# Side-chain swaps in a minibinder against an NPAAA-clade phospholipase-like protein

The surface this binder covers is mostly helical, with methionines, leucines and aromatic side chains bordered by charged residues and loops. It belongs to a phospholipase-like protein from the NPAAA clade, and the sequence shown may be one domain of it. The binder has 65 residues and lays two helices against this surface.

Target sequence: MVGHQSSLFSLDLTKMVNMWDNEGDDEVNSIGQSPPMETVEGYQVKPEYVPILRKVFTKYGDVFKNSLVSTMTFRSMLLEMICHMISDLLDKNLDRISENELHNMIALANEIKNMKVNIEWLHIRLEEILEARQNLKQSGKLKEKKDSNKKVIETVKRELEECEAKKKALTAMLQSICDKETACKETLAIAEDESIKIDETVTYAKTKVRRFFKCSLVDGLL

Starting binder: MSEKEKKKKKKKKDKMLKDFKRTFRFFQRKLDELKKSGEDEDIISALRNALYQYARERLKALKKF

Predicted structure:
Amino acid sequence: MVGHQSSLFSLDLTKMVNMWDNEGDDEVNSIGQSPPMETVEGYQVKPEYVPILRKVFTKYGDVFKNSLVSTMTFRSMLLEMICHMISDLLDKNLDRISENELHNMIALANEIKNMKVNIEWLHIRLEEILEARQNLKQSGKLKEKKDSNKKVIETVKRELEECEAKKKALTAMLQSICDKETACKETLAIAEDESIKIDETVTYAKTKVRRFFKCSLVDGLL
Amino acid sequence: MSEKEKKKKKKKKDKMLKDFKRTFRFFQRKLDELKKSGEDEDIISALRNALYQYARERLKALKKF
Repeated sequence: MVGHQSSLFSLDLTKMVNMWDNEGDDEVNSIGQSPPMETVEGYQVKPEYVPILRKVFTKYGDVFKNSLVSTMTFRSMLLEMICHMISDLLDKNLDRISENELHNMIALANEIKNMKVNIEWLHIRLEEILEARQNLKQSGKLKEKKDSNKKVIETVKRELEECEAKKKALTAMLQSICDKETACKETLAIAEDESIKIDETVTYAKTKVRRFFKCSLVDGLL
Repeated sequence: MSEKEKKKKKKKKDKMLKDFKRTFRFFQRKLDELKKSGEDEDIISALRNALYQYARERLKALKKF
């Protein structure tokens, strides 16, 4: 499976490159011609990479000293890859470079390192950049989460203030109703007691009056 | 972007693609020559893997350009 799939993948890449031949060829017999190149320390590189390559040799020396790759052509091919990666890093900042791009650069650097090319300095830097990129992503996520939570806190605080205000108002209304209830009970008790007293007075008065309507004014007297 | 800026960017993209096609075909031919000469198959495989990996990433980057 894997080997079969690898063969199909390689064929697809070759098809993509060959499709570019449909654009028309500026020269009928351009097959076999190398692209324009400049020579730095015997190596063929594109003119735009010359400053980069000189800096690499100045700082790190001959990166191929212990290399398994001995031919100048293939050393130049690997330098093309190295210089391109460095050029990409020069053109971008941490915001502009993606984790996927960094993973791919690290994979390529590992392939080159496995041929015993002195490229560990670039590999280490790529890993450092990847770590920083991942930290930037995490920091951005935490900031978004903090900002969202801040909005929730503000909303709930406002709702809490409204609840406390309503609670205070209802408590005051309850107290007012309780005071009125107490006052009504007092007034009722006074009125009921007065009614009892009035009834007693009326009953007594009726007894005194009825005696003299039923009997002579001189009954029992003589 | 202005129309002038779009044309300049497309022309630059086309030049970069053409330069890469030429570079890729050159190295691909040299690897085929190395294979015929009986060089160490492990080294040839490593160089091919690096070249194809590089080509894949260059094509992805140029598509986004």

All structures and binding outcomes here are computed, not measured. Each mutant is built from and compared with the parent sequence, meaning the best design up to that point.

## I43Y, S45R and A61K

All three swaps lie in the binder's second helix. Ile43 rests against target Leu68, while Ser45 and Ala61 have no lasting contact with the target. Predicted binding is stronger, and this mutant becomes the parent sequence.

Tyr43 now meets target Val69, and Arg45 remains free. Lys61 forms salt bridges with target Asp88 and Glu101, despite the target's nearby Lys92. These charge pairs plausibly help, but the three swaps cannot be credited separately.

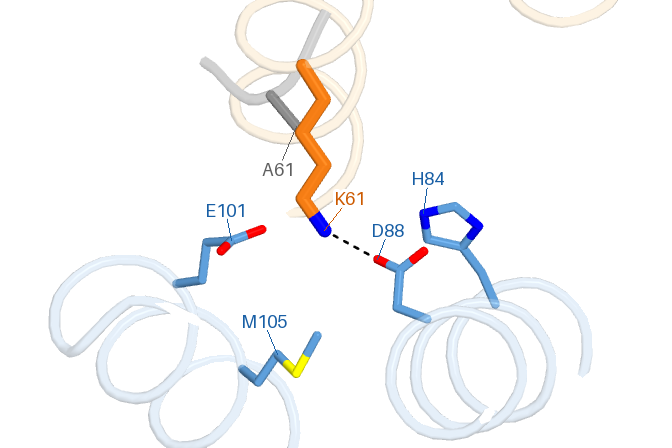
A61K, with the old side chain in gray, the new one in orange, and target His84, Asp88, Glu101 and Met105 in blue. The close-ups each come from a single predicted structure, whose polar contacts are dashed; a bond that most other predictions lack is treated as absent in the text.

## F26M, R48K and Q53H

Binder Phe26, in the first helix, grazes target Thr73. In the second, Arg48 has no steady partner and Gln53 lies against target Ala107 and Leu108. The calculation disfavors this mutant.

His53 keeps only Leu108, and neither Met26 nor Lys48 engages the target. Binder Leu31 loses target Phe74, while Leu47 and Leu51 lose target Met77. This thinner hydrophobic packing may outweigh the contacts gained elsewhere.

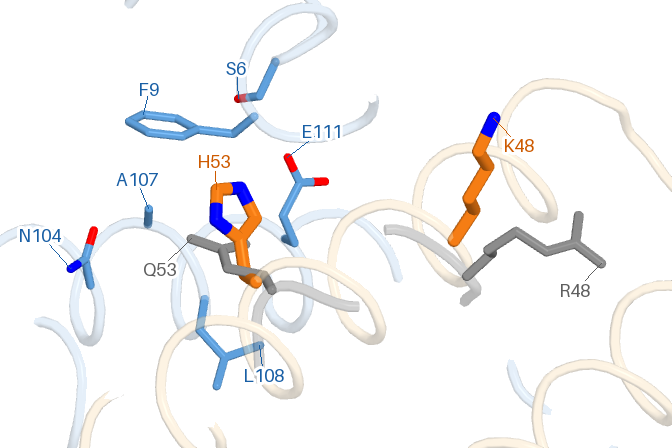
Q53H and R48K, shown with target residues including Phe9, Ala107, Leu108 and Glu111.

## E57P

Glu57, in the binder's second helix, hydrogen-bonds to target Asn104. With proline here, predicted binding is much weaker.

Pro57 still touches Asn104, but the hydrogen bond is gone, as are the salt bridges from binder Arg56 and Lys61 to target Asp12 and Asp88. Proline lacks a backbone amide hydrogen, so it probably disturbs the helix as well.

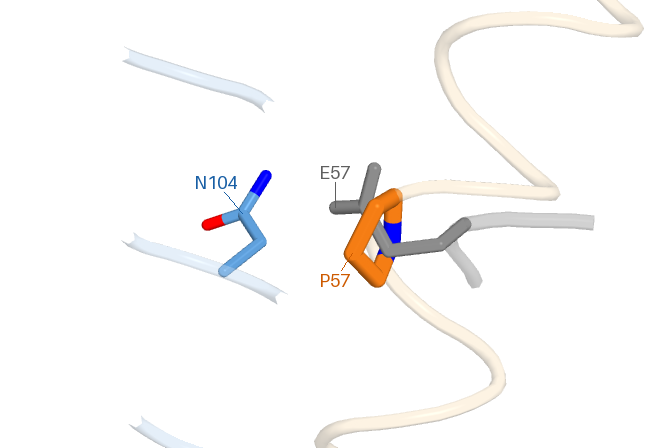
E57P beside target Asn104.

## F27I

Phe27, in the binder's first helix, sits against target Met77. The swap greatly reduces predicted binding.

The mutant cannot be placed reliably on the target, so its contacts are unknown. A short, beta-branched isoleucine may be a poor substitute for a flat ring, which generally pairs well with methionine.

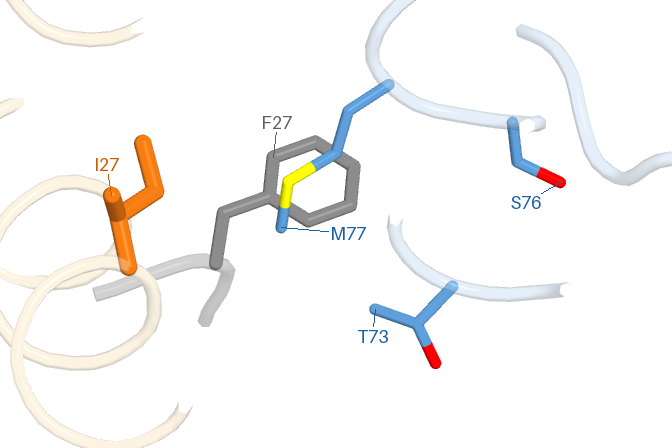
F27I with target Thr73, Ser76 and Met77.

## L31M

One turn along, binder Leu31 contacts target Phe74. Predicted binding is weaker with methionine.

Met31 only brushes that ring, and binder Lys30 and Leu51 lose target Thr73 and Met77, respectively, though some contacts appear elsewhere. Compact leucine likely fills this spot better than a flexible chain.

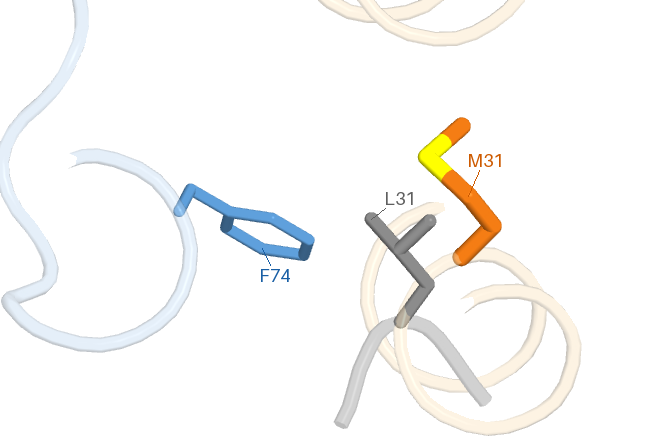
L31M next to target Phe74.

## L47N

From the second helix, binder Leu47 touches target Phe74, Met77 and Met115. This mutant is strongly disfavored by the calculation.

The binder adopts a different pose, in which Asn47 retains only Met77. A polar amide is costly to bury without hydrogen-bond partners, which probably makes it a poor match for this greasy patch.

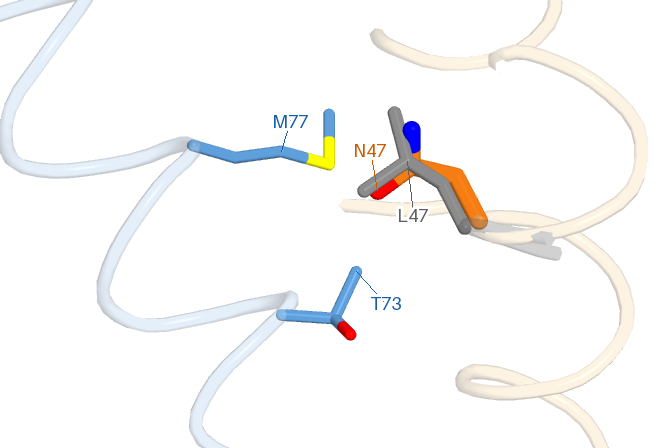
L47N near target Thr73 and Met77, with the old binder laid onto the new pose.

## Q53M

Binder Gln53 lies against two nonpolar target residues, Ala107 and Leu108. Methionine improves predicted binding, and the swap joins the parent sequence.

Met53 reaches target Phe9, Leu108 and Glu111, and binder Phe24 picks up target Val17, although Lys61 loses its bridge to target Glu101. A nonpolar chain of similar length seems to suit these surroundings better than an amide.

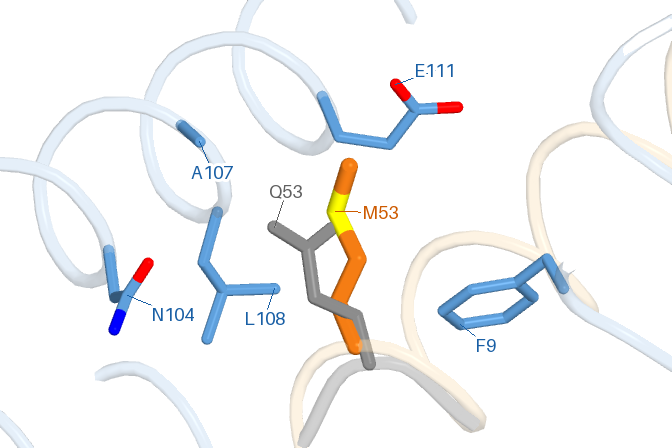
Q53M among target Phe9, Asn104, Ala107, Leu108 and Glu111.

## L47F

This swap enlarges binder Leu47 where it meets target Phe74, Met77 and Met115. Predicted binding is reduced.

Phe47 keeps Phe74 and Met77 but trades Met115 for target Thr73. Contacts along the first helix rearrange: binder Asp19 gains a salt bridge to target Lys46, while Lys30 and Leu31 lose target Phe74. The ring may be too bulky for the space leucine occupies.

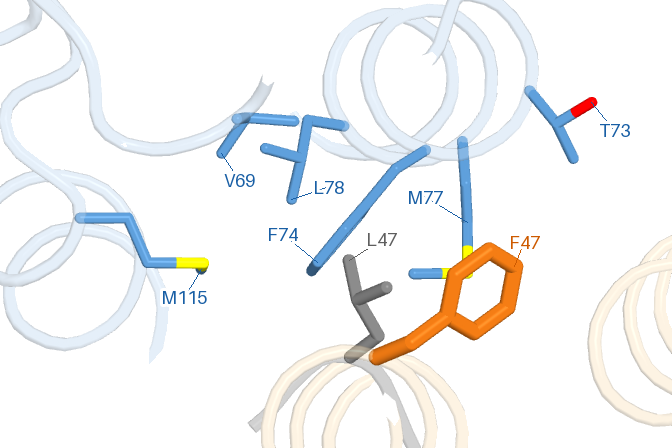
L47F with target Val69, Thr73, Phe74, Met77, Leu78 and Met115.

## R29E

Arg29, in the binder's first helix, makes only glancing contact with target Ser30. Reversing its charge leaves predicted binding essentially unchanged, and the parent sequence keeps arginine.

Glu29 finds no steady partner, which suggests that this position mostly faces solvent.

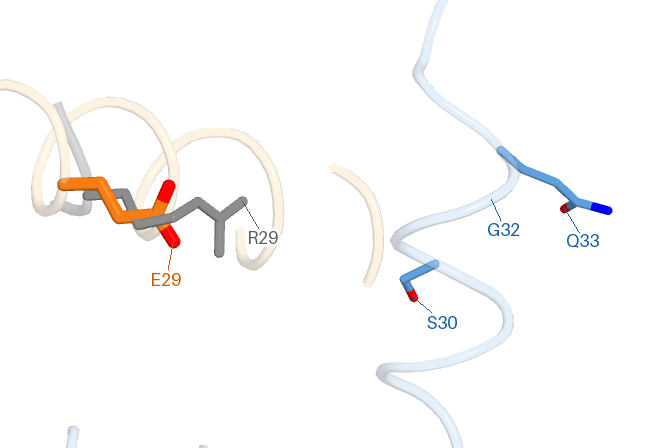
R29E near target Ser30, Gly32 and Gln33.

## Y54Q

Tyr54, in the binder's second helix, hydrogen-bonds to target Glu80 and also lies against Met81, His84 and Leu108. Predicted binding is far weaker with glutamine.

The binder shifts, and Gln54 instead bonds to the backbone of target Leu68 and Ser70, beside Val69 and Phe74. Binder Leu31 and Leu51 lose target Phe74 and Met77. Tyrosine's combination of ring and hydroxyl appears to hold the binder in register.

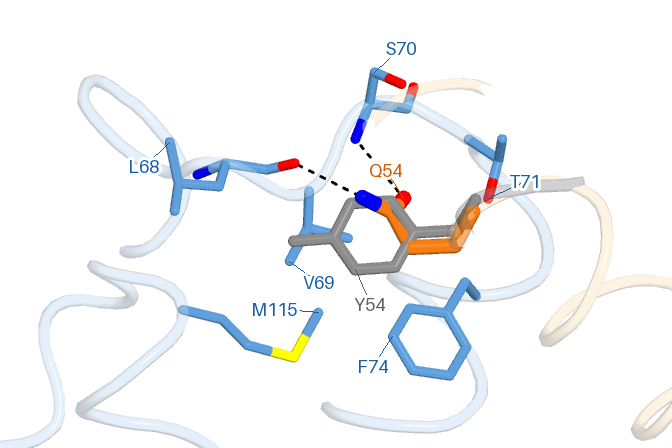
Y54Q with target residues including Leu68, Val69, Ser70 and Phe74, the old binder laid onto the new pose.

## R22Y, K30I and Y54H

In the first helix, binder Arg22 skims target Ser30 and Pro36, and Lys30 leans on target Thr73 and Phe74. Tyr54 occupies its site by target Glu80 and Met81. The calculation heavily disfavors the combination.

No dependable binding arrangement emerges. Losing Tyr54 is a plausible cause, given Y54Q, but the other swaps may contribute.

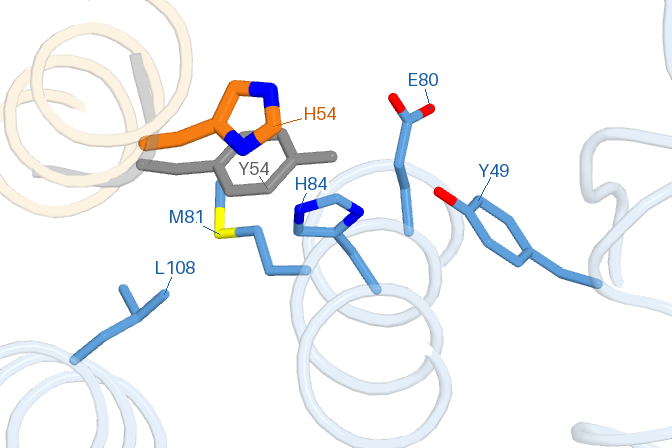
Y54H laid onto the earlier design's pose, with target Tyr49, Glu80, Met81, His84 and Leu108.

## F20I, F27K and Y54H

Three binder aromatics change: Phe20, on target Trp20; Phe27, on target Thr73 and Met77; and Tyr54, bonded to target Glu80. Predicted binding is sharply reduced.

Ile20 has no steady contact, and Lys27 keeps only Met77. His54 touches target Met81 and His84 but loses Glu80 and Leu108. Each site gives up something, so the cost may be shared.

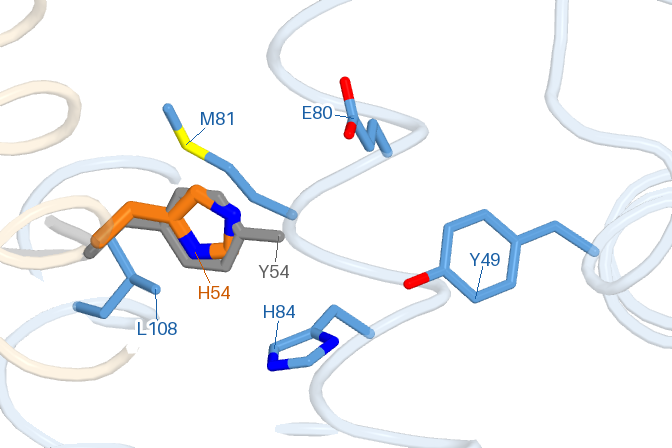
Y54H among target Tyr49, Glu80, Met81, His84 and Leu108.

## K61R

Binder Lys61 pairs with target Asp88, close to the like charge of target Lys92. Arginine gives about the same predicted binding and is not carried forward.

Arg61 bridges to both Asp88 and Glu101 of the target, still near Lys92. The added bridge brings no evident benefit, so either positive side chain seems adequate.

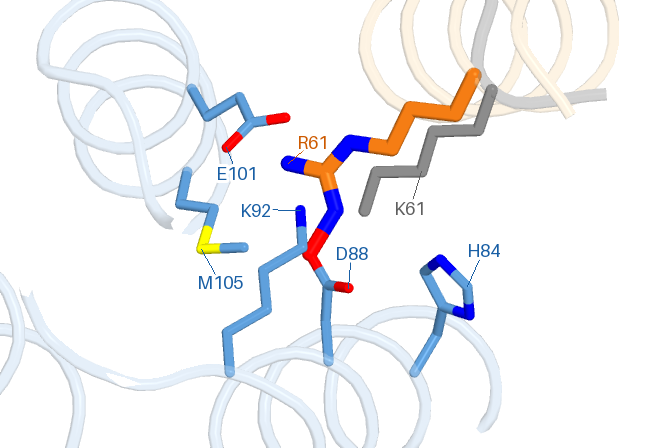
K61R with target His84, Asp88, Lys92, Glu101 and Met105.

## K21P

Lys21, in the binder's first helix, rests on target Trp20. The mutant has weaker predicted binding.

Pro21 keeps Trp20 and adds target Asp21, and binder Gln28 gains a hydrogen bond to target Thr14. The contacts do not explain the result; strain from proline within a helix might.

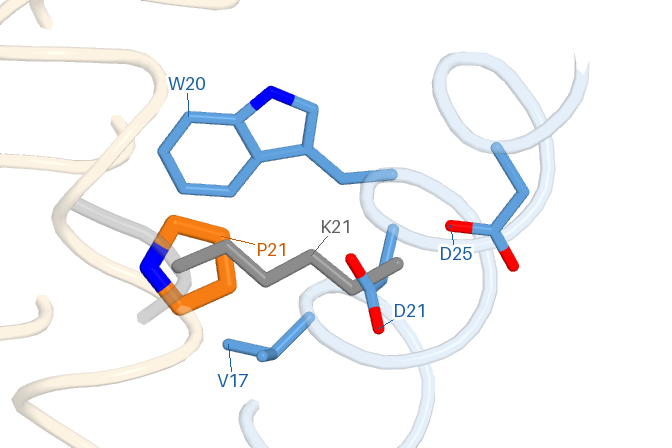
K21P beside target Val17, Trp20, Asp21 and Asp25.

## F27Y

This swap adds a hydroxyl to binder Phe27, which contacts target Thr73 and Met77. It is favored by the calculation and enters the parent sequence.

Tyr27 keeps both partners. Elsewhere, binder Lys18 gains a salt bridge to target Asp26, and Phe26 reaches target Gln33. No hydrogen bond to the target is seen for the hydroxyl, so the benefit may come from a small resettling of the first helix around a preserved ring.

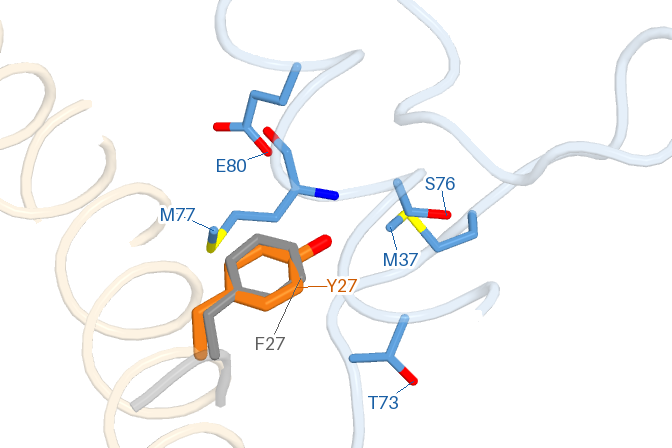
F27Y with target Met37, Thr73, Ser76, Met77 and Glu80.

## A50M

Ala50, in the binder's second helix, touches target Met81. Predicted binding is roughly unchanged with methionine, so alanine stays.

Met50 spreads across target Leu78, Met81, Leu108, Glu111, Ile112 and Met115. However, binder Ala46 loses Met115, and the new Lys18 and Phe26 contacts disappear. Gains and losses may cancel.

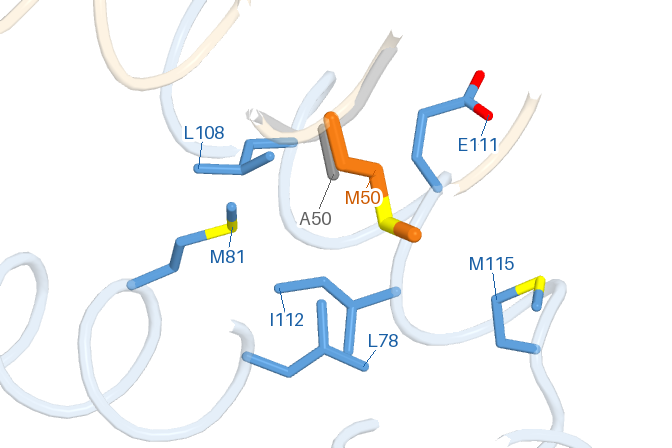
A50M among target Leu78, Met81, Leu108, Glu111, Ile112 and Met115.

## D19L, K21R and L47F

Binder Asp19 lightly contacts target Lys46, Lys21 rests on target Trp20, and Leu47 meets target Phe74, Met77 and Met115. Together the swaps make predicted binding much weaker.

Leu19 lies against target Pro36 and Lys46, and Arg21 adds target Glu23 and a salt bridge to Asp26. Yet Phe47 loses Met115, binder Leu31 loses Phe74, and binder Thr23 loses its hydrogen bond to Lys46. L47F was disfavored alone and probably accounts for part of the drop.

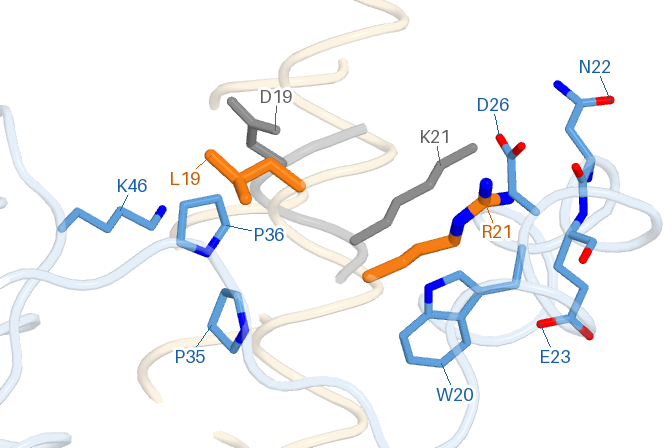
K21R and D19L with target residues including Trp20, Glu23, Asp26, Pro36 and Lys46.

## F26Y

Binder Phe26 lies along a target loop at Gln33, Ser34 and Pro35. The calculation shows no clear preference, and the parent sequence stands.

Tyr26 keeps Ser34 and Pro35 but loses Gln33, and binder Lys18 loses its bridge to target Asp26. These outlying contacts appear to matter little.

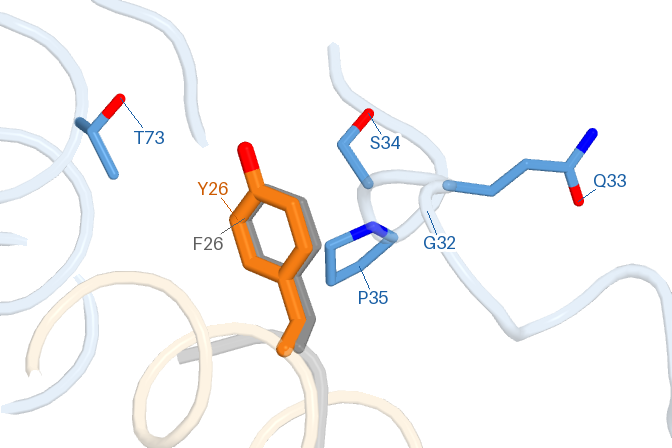
F26Y beside target Gly32, Gln33, Ser34, Pro35 and Thr73.

## The design with F27Y, I43Y, S45R, Q53M and A61K

The best design overall is the F27Y mutant, which carries these five swaps. Its predicted binding is far stronger than that of the starting binder, and its interface is modelled with confidence.

Final binder: MSEKEKKKKKKKKDKMLKDFKRTFRFYQRKLDELKKSGEDEDYIRALRNALYMYARERLKKLKKF

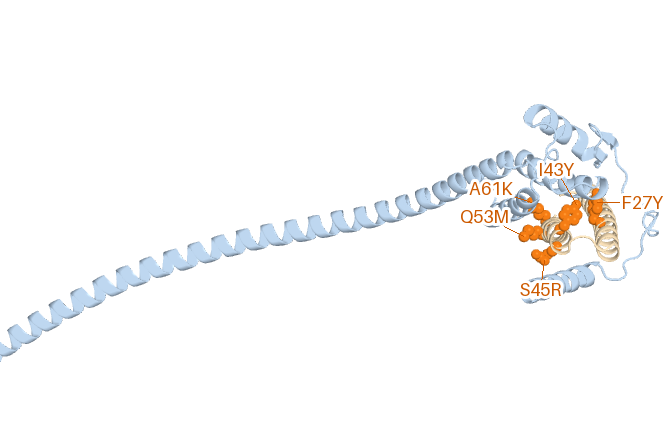
The whole final complex, with the target in pale blue, the binder in pale orange, and side chains that differ from the start as orange spheres.

## What this target wants from a binder

The predictions favor a hydrophobic center over target Phe74, Met77, Met81, Leu108 and Met115. On the binder, they prefer leucine at 31 and 47, an aromatic ring at 27, with tyrosine the best tried, and methionine at 53. Tyrosine at 54 supplies both packing and a hydrogen bond to target Glu80. Binder Leu34 and Leu51 also cover this center, but were never varied.

Toward the edge, the favored design has binder Glu57 bonded to target Asn104 and a positive residue at 61 facing target Asp88 and Glu101. That charge arrived together with Tyr43 and Arg45, so its own value is uncertain. Binder positions 26, 29 and 50 accept tyrosine, glutamate and methionine, respectively, without predicted gain.

The calculations argue against proline at helical positions 21 and 57, removing the ring at 27 or the tyrosine at 54, and putting a polar or bulkier residue at 47. They favor side chains that fit while preserving the central packing; extra contacts alone do not reliably strengthen predicted binding.